Shaping an antibody to fit a peptidylprolyl isomerase

An aromatic pocket bordered by charged side chains and a loop rich in glycine and proline poses a mixed chemical problem: a binder has to cover greasy surface without stranding the polar groups beside it. Here that site belongs to a peptidylprolyl isomerase from Metakinetoplastina, and the binder is an antibody Fv. All structures and outcomes are computed rather than measured, with binding predicted from a model's rating of the interface.

Target sequence: MSRNDCVMMDKIIEGDGKTIPRQGSIVTLDYVGYLPDGRKFDSTIERGKPFVFRVGCGEVIKGWDEGIVQMSKGERSRLTMPPSLAFGSTGFPGIIPPNTVIVFEVTLLDVV

Starting design: VH: QVQLVQSGAEVKKPGASVKVSCKASGYLGKHDSMHWVRQAPGQGLEWMGRIIIPLDLTKYAPRLQDRVTMTRDTSTSTVYMELSSLRSEDTAVYYCARLVETEDIDSFVWGQGTTVTVSS VL: DVVMTQSPLSLPVTLGQPASISCKSSQSLVNSAGNTYLNWFQQRPGQSPRRLIYKVSNRDSGVPDRFSGSGSGTDFTLKISRVEAEDVGVYYCMQTFHVLSTFGQGTRLEIK

Computed backbone of the complex, before any changes:
């Protein structure tokens, strides 16, 4: 198994540095998702609904489970995910092409 | 194999809303989407929309977009479809269906259907 | 919207004879990796639909080998080599490539 498959994280805005999700935490995020050509494929801001899930439980793509546990409440970061941590060779028809790197700008709004 | 169990039949008045649940017997994962499809009496299948599980990203048929909402409860592996401002022409059987696509798996499994009757 | 057009809409067939159903898409269903997202479903009277064929020609689990799918581009065909009494029902094509999935109108298969 290749250990080069990591979420690349670039901090944009510092969080509180102390409220950090653990496996099983319920997190609330705002995000915008981009394809490599810069085209937006999703935006919680445009939909008006923050994204809520339980982290570390395989409910979402691996890049989310691995990246969100490195953030603190209030942090905004850019997460760059290789296909192996996202949608792989299948992609998601109509939305994500096969074998595509995806980029999220994520704001961690709440941790419970 | 994941099975889908939907909530029971509903009778509604025009102008009301209905919320149909679809519970998966197993885990809904990162390659899953849940489609909603309806069928009016004697008519064909009409795609209503889908929710893409790993993102809760919803896509709706344009003619229903103003009235339909699809949501997910991750703790119970349940997806909901809510249709508001009901009309008599919304009388139909409402199906949920799970689509899974990976390199090795292609699966399209349907729930048993939920009859919604809209009558004055 | 992608329009899926089936013909015929009504198909009376003699038991043991072949049947053929056409489905035409108003747009290409092929992704960048060459996969074509065209599905066929069977709905027996009083039942939920069941998928027969995915990606044009792959039989789903448990589907008898008398069912076959073919086609390319925008023109697709479902064939039943020898119609049996249990094949009575309505058959639908469906595309799942575009953001908005769509069904054909349905083809009602009946035994003469």
């Amino acid at each position: 198994m290749s250990r080069n498959d990591c979420v690349m994280m670039d901090k944009i805005i510092e969080g509180d540095g102390k409220t950090i999700p653990r496996q099983g935490s319920i997190v609330t995020l705002d995000y915008v998702g981009y394809l490599p050509d810069g085209r937006k494929f999703d935006s919680t801001i445009e939909r008006g609904k923050p994204f809520v899930f339980r982290v570390g439980c395989g409910e979402v793509i691996k890049g989310w489970d691995e990246g969100i546990v490195q953030m603190s409440k209030g942090e905004r970061s850019r997460l760059t995910m290789p296909p192996s941590l996202a949608f792989g060779s299948t992609g998601f028809p109509g939305i994500i092409p096969p074998n595509t790197v995806i980029v999220f700008e994520v704001t961690l709004l709440d941790v419970v | 194999q994941v099975q889908l169990v939907q909530s029971g039949a509903e009778v509604k008045k025009p102008g009301a809303s209905v919320k149909v649940s679809c519970k998966a017997s197993g885990y809904l994962g990162k390659h899953d989407s849940m489609h909603w499809v309806r069928q009016a009496p004697g008519q064909g299948l009409e795609w209503m929309g889908r929710i893409i599980i790993p993102l809760d990203l919803t896509k709706y048929a344009p003619r229903l977009q103003d009235r339909v909402t699809m949501t997910r409860d991750t703790s119970t592996s349940t997806v909901y479809m809510e249709l508001s401002s009901l009309r008599s022409e919304d009388t139909a059987v409402y199906y949920c269906a799970r689509l899974v696509e990976t390199e090795d798996i292609d699966s399209f499994v349907w729930g048993q259907g939920t009859t919604v009757t809209v009558s004055s | 919207d992608v329009v899926m057009t089936q013909s015929p809409l009504s198909l009376p067939v003699t038991l043991g004879q072949p049947a053929s159903i056409s489905c035409k898409s108003s747009q290409s269903l092929v992704n960048s990796a060459g996969n074509t997202y065209l599905n066929w479903f069977q709905q027996r009277p009083g039942q939920s639909p069941r998928r027969l064929i995915y990606k044009v020609s792959n039989r789903d689990s448990g589907v008898p080998d008398r069912f076959s799918g073919s086609g390319s581009g925008t023109d697709f065909t479902l064939k039943i080599s020898r119609v049996e009494a249990e094949d009575v029902g309505v058959y639908y094509c469906m595309q799942t490539f575009h953001v908005l999935s769509t069904f054909g109108q349905g083809t009602r298969l009946e035994i003469k």

Heavy-chain and light-chain residues carry the prefixes H: and L:, and target residues have none. Numbering is sequential along each chain.

At the start, CDR-H2 occupies the pocket, with H:Leu55 against Phe41, Phe87 and Phe104. CDR-H1 lies along Glu59 to Ile61, while CDR-H3 and the light chain meet the loop from Ser89 to Pro98.

What happens when the starting design takes H:K30Y, H:S33M and H:D56I? The variant is inferior by the score and is dropped. Originally, H:Lys30 rests against Val60 and Ile61, H:Ser33 meets Phe92, and H:Asp56 lies on Phe51 with its backbone hydrogen-bonded to Arg47. Bulkier side chains may crowd these spots, but the variant cannot be placed reliably, so its contacts are unknown.

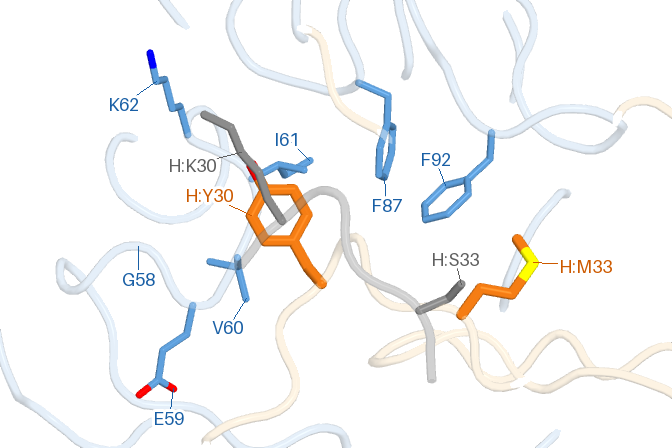
H:K30Y and H:S33M are shown near Val60, Ile61 and Phe92, with old side chains in gray, new ones in orange and target residues in blue. Here and below, any dashes link polar atoms that lie close in one sampled model; only those that persist from model to model count as bonds in the text.

How do H:S33K, H:P54G and L:S32Y fare? They are predicted to impair binding severely. H:Pro54 had fitted against Phe87 and Phe92, H:Ser33 against Phe92, and L:Ser32 in CDR-L1 had grazed Pro98. No dependable pose emerges, though removing the proline ring and putting a charge beside Phe92 could both spoil the nonpolar fit.

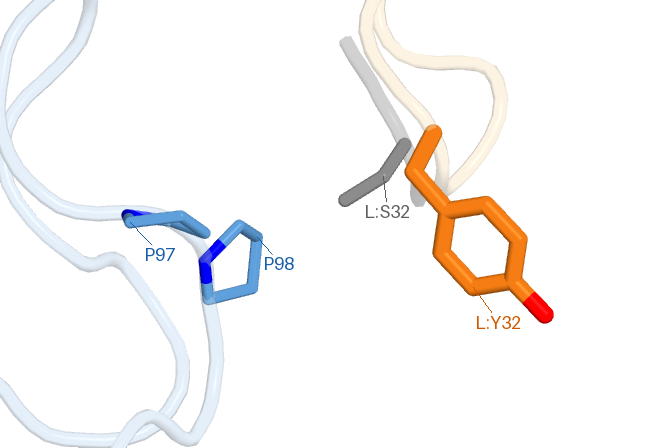
L:S32Y appears near Pro97 and Pro98, with the variant laid onto the earlier design's pose.

What about H:L55I, H:D56E and H:T102I? The modelled interaction gets weaker. H:Leu55 had sat in the pocket with its backbone bonded to Tyr31, H:Asp56 at the rim, and H:Thr102 in CDR-H3 just within reach of Thr90. The first two mutations keep the chemistry but alter branching or length, which hints that shape matters, although the new arrangement is too uncertain to tell.

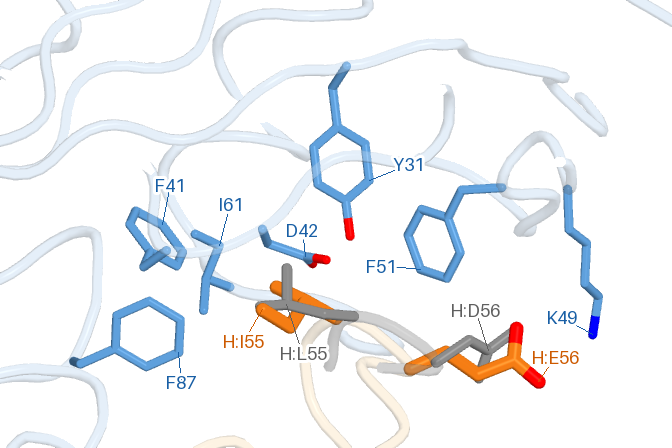
H:L55I and H:D56E are drawn with Tyr31, Phe41, Phe51 and Phe87.

Where do H:D32V, H:I52E and H:P54F lead? This variant is far inferior by the score, and the starting design stays. H:Asp32 had only brushed Phe92, whereas H:Ile52 had covered Phe92 and Ile95. The model finds no convincing placement. Burying glutamate there would probably be costly, and phenylalanine may overfill the space that H:Pro54 held.

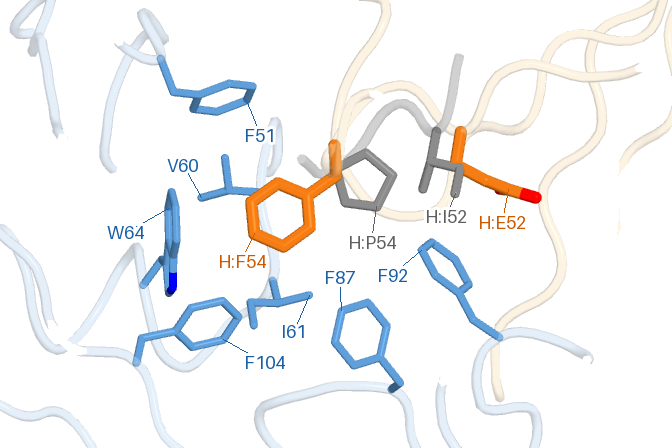
H:P54F and H:I52E are shown with Trp64, Phe87, Phe92 and Phe104.

What follows from L:N31D and L:F97A? The pair is predicted to boost binding greatly, and this variant becomes the working design. In CDR-L1, L:Asp31 settles against Pro98, which asparagine had hardly reached. In CDR-L3, L:Ala97 only skims Pro93 and Gly94, without the earlier backbone hydrogen bond to Gly94. H:Lys59 gains contact with Ile95, while H:Glu103 loses its packing against Ser89. Shedding a bulky ring may let the target loop sit more comfortably, but neither mutation is tested alone.

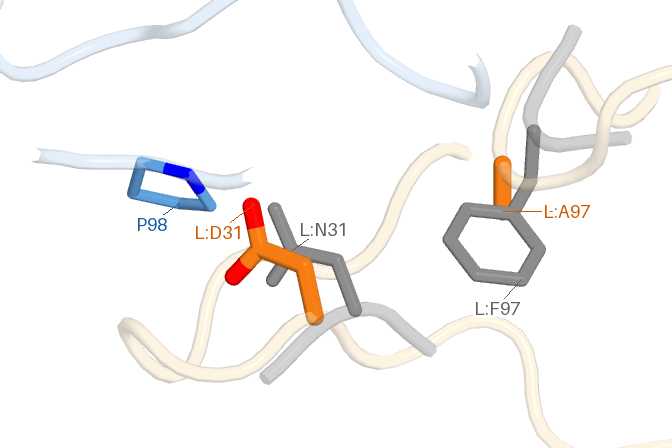
L:F97A and L:N31D are shown with Pro98.

Do H:Y27E and H:G29A in CDR-H1 make a difference? Predicted binding is essentially unchanged, and they are not kept. H:Tyr27 had by now only faint contact with Gly58 and Glu59, glutamate has no steady contact, and position 29 has none either way. The bond from L:Ala97 to Gly94 appears while some heavy-chain packing against Phe41, Phe87 and Phe92 is lost, perhaps an even trade.

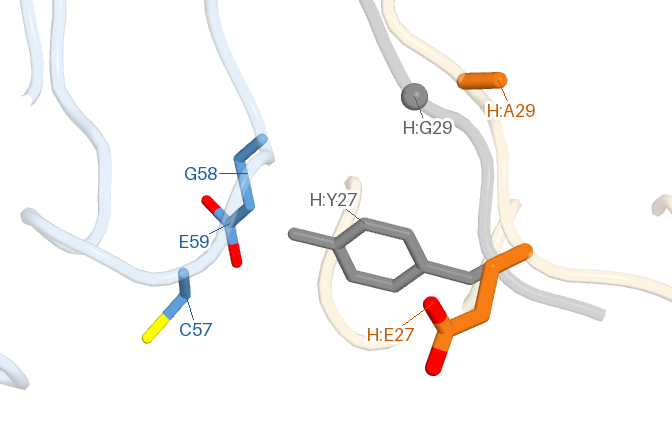
H:Y27E and H:G29A are drawn with Cys57, Gly58 and Glu59.

How does the working design respond to H:L57D and L:T96I? Its modelled interaction gets much weaker. H:Leu57 had leaned on Asp42, and L:Thr96 had lightly touched Pro93 and Gly94. An aspartate facing Asp42 would plausibly be repelled, but there is no trustworthy structure to check, and the light-chain mutation may contribute.

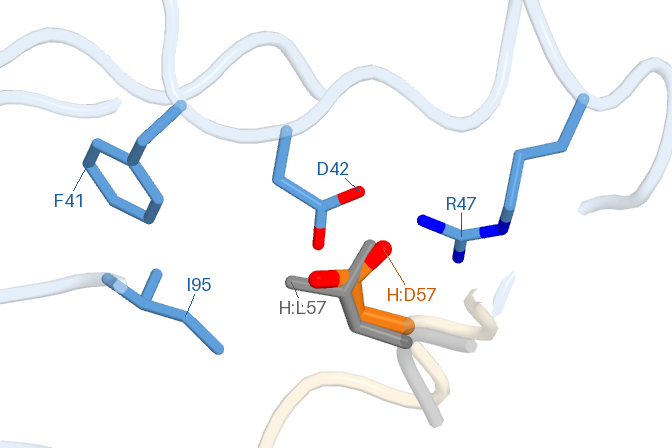
H:L57D is shown among Phe41, Asp42, Arg47 and Ile95.

What does H:K30P do alone? It is predicted to improve binding and is carried forward. In the working design, lysine had made only glancing contacts with Val60, Ile61, Phe87 and Phe92, whereas proline sits snugly on Val60 and Ile61. Its compact nonpolar ring seems to suit this patch and may also stiffen CDR-H1. Elsewhere, H:Asp56 gains a salt bridge to Lys49, H:Leu57 meets Arg47, and L:Ala97 bonds to Gly94, backbone to backbone.

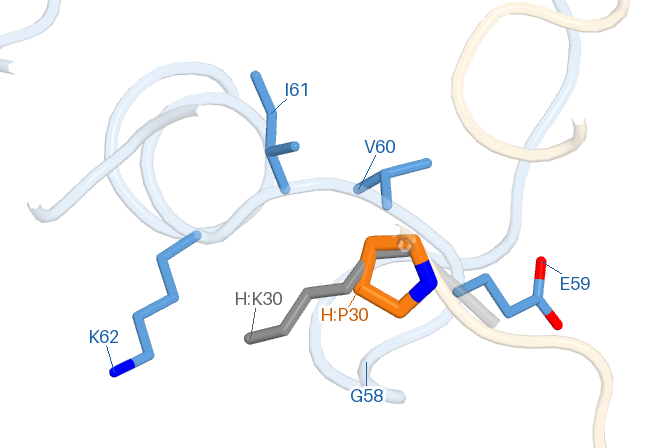
H:K30P appears beside Glu59, Val60 and Ile61.

And if L:D31K is paired with L:A97L? Predicted binding is sharply diminished. L:Lys31 gives up aspartate's contact with Pro98 and merely grazes Pro93. L:Leu97 keeps the backbone bond to Gly94, and L:Val99 gains contact there. The lost Pro98 contact, the reversed charge or the renewed bulk at position 97 could each be responsible.

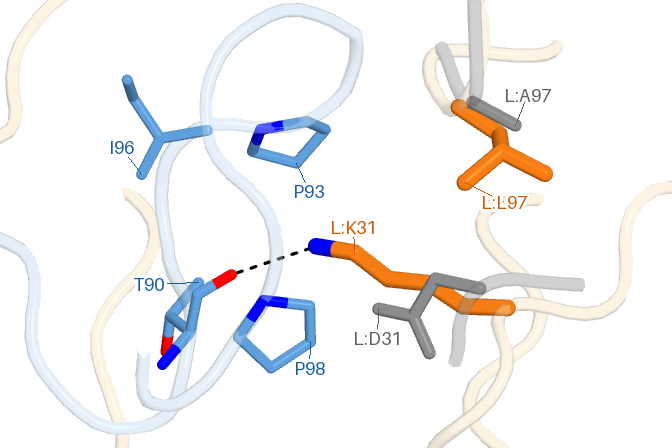
L:A97L and L:D31K are drawn with Thr90, Pro93, Ile96 and Pro98.

What is the effect of L:V99S in CDR-L3? The variant is about level by the score, so valine stays. Both side chains only skim Gly94 and Ile95, although H:Arg50 gains contact with Ile95. Such a marginal position apparently accepts either a small polar or a small nonpolar group.

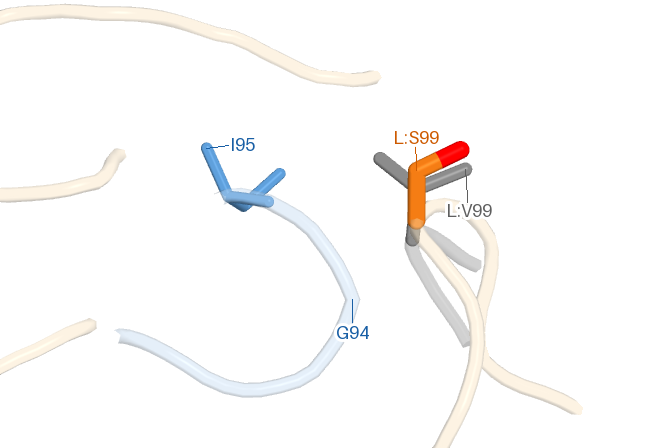
L:V99S is shown beside Gly94 and Ile95.

What comes of H:H31R, H:T58A and H:E101Q? The modelled interaction gets stronger, and all three join the working design. Histidine had loosely touched Ala86, Phe87 and Phe92, but H:Arg31 lies against Phe87 and hydrogen-bonds to the backbone of Phe87 and Gly91. Arginine's reach and hydrogen-bond donors are well suited to exposed carbonyls. H:Gln101 moves firmly onto Pro93, which glutamate had only brushed, and position 58 has no steady contact before or after. H:Glu103 gains bonds to the backbone of Ser89 and Thr90, while H:Arg50 loses its bond to Pro93.

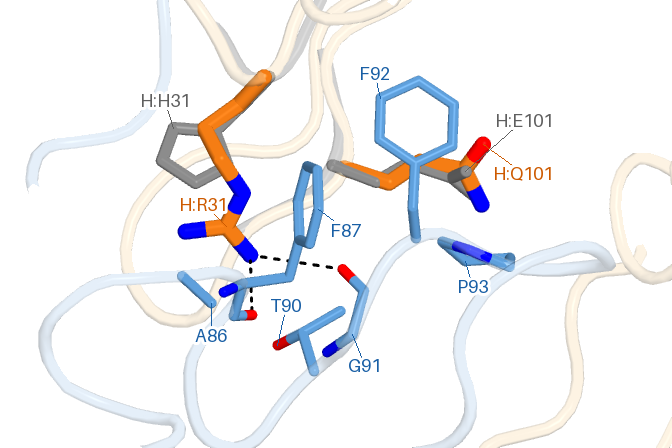
H:H31R and H:E101Q appear with Phe87, Gly91, Phe92 and Pro93.

How does a variant with H:I53P, L:D31E and L:Y37Q compare? It is greatly inferior by the score. L:Glu31 leaves Pro98 despite keeping its charge, and L:Gln37 loses the contact that tyrosine made with Pro93. H:Pro53 just reaches Phe51, where isoleucine had no steady contact. The heavy chain gains contacts with Phe51, Cys57 and Glu59 but loses others with Gly91, Phe92 and Ile95, suggesting a costly shift away from the target loop.

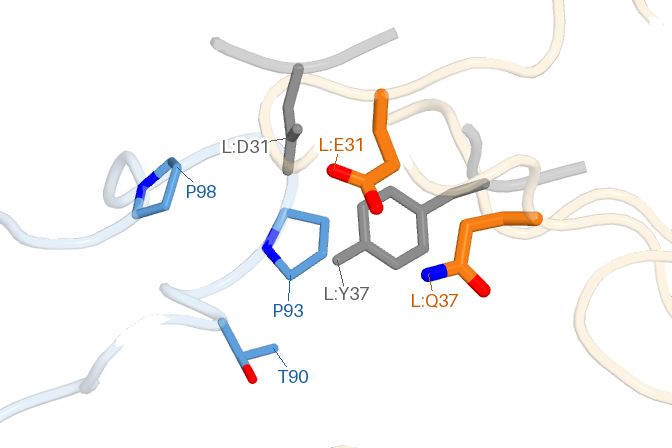
L:D31E and L:Y37Q are shown with Thr90, Pro93 and Pro98.

What does the single mutation H:R31V show? It is predicted to impair binding heavily. Valine only grazes Phe92, and its side chain cannot make arginine's hydrogen bonds. H:Pro54 also comes off Phe87 and Phe92, and H:Gln101 off Pro93, so arginine seems to steady the surrounding interface too.

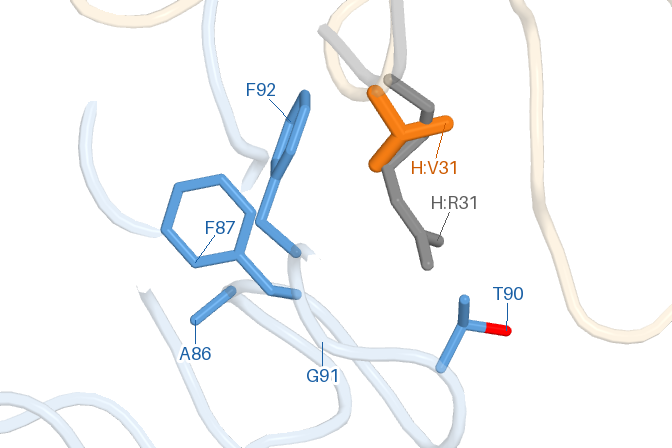
H:R31V is drawn with Phe87, Gly91 and Phe92.

What results from H:P54N with H:D56L? They are predicted to diminish binding and are set aside. H:Asn54 exchanges proline's contacts with Phe87 and Phe92 for contact with Val60 and a bond to the Ile61 backbone. H:Leu56 stays on Phe51 but lacks the backbone bond to Arg47. H:Arg31 also loses its bond to Gly91, and gains such as the restored bond from H:Arg50 to Pro93 apparently do not compensate.

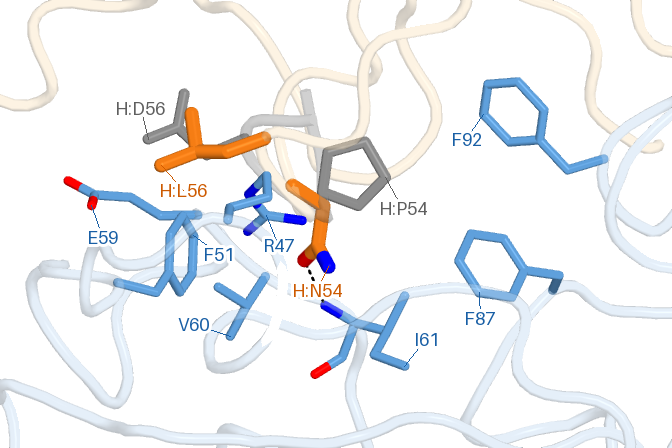
H:P54N and H:D56L are shown with Arg47, Phe51, Val60, Ile61, Phe87 and Phe92.

The best design overall carries H:K30P, H:H31R, H:T58A, H:E101Q, L:N31D and L:F97A. It is far superior to the start by the score, and its interface is predicted with confidence.

Final design: VH: QVQLVQSGAEVKKPGASVKVSCKASGYLGPRDSMHWVRQAPGQGLEWMGRIIIPLDLAKYAPRLQDRVTMTRDTSTSTVYMELSSLRSEDTAVYYCARLVQTEDIDSFVWGQGTTVTVSS VL: DVVMTQSPLSLPVTLGQPASISCKSSQSLVDSAGNTYLNWFQQRPGQSPRRLIYKVSNRDSGVPDRFSGSGSGTDFTLKISRVEAEDVGVYYCMQTAHVLSTFGQGTRLEIK

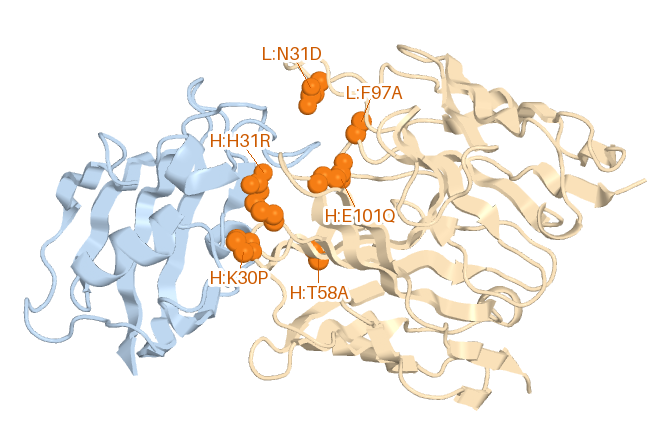
The whole final complex shows the target in pale blue, the binder in pale orange and the side chains that differ from the start as orange spheres.

What, then, does this target want from a binder? The predictions favor a nonpolar CDR-H2 core, with H:Ile52 and H:Pro54 against Phe92, H:Leu55 against Phe41 and H:Leu57 at the rim, anchored by backbone bonds from H:Leu55 to Tyr31 and H:Asp56 to Arg47. Single mutations give the clearest support to compact H:Pro30 on Val60 and Ile61 and to the long donor H:Arg31 at the backbone of Phe87 and Gly91. Along the target loop, the favored design places polar H:Glu103 at Ser89 and Thr90, neutral H:Gln101 and aromatic L:Tyr37 on Pro93, small L:Ala97 at Gly94, and short, acidic L:Asp31 on Pro98.

The predictions argue against a short nonpolar replacement for H:Arg31. More tentatively, since those mutations came in groups, they disfavor acids in place of H:Ile52 or H:Leu57, changes from H:Pro54 through H:Asp56, larger residues at H:Ser33, L:Asp31 or L:Ala97, and loss of the L:Tyr37 ring.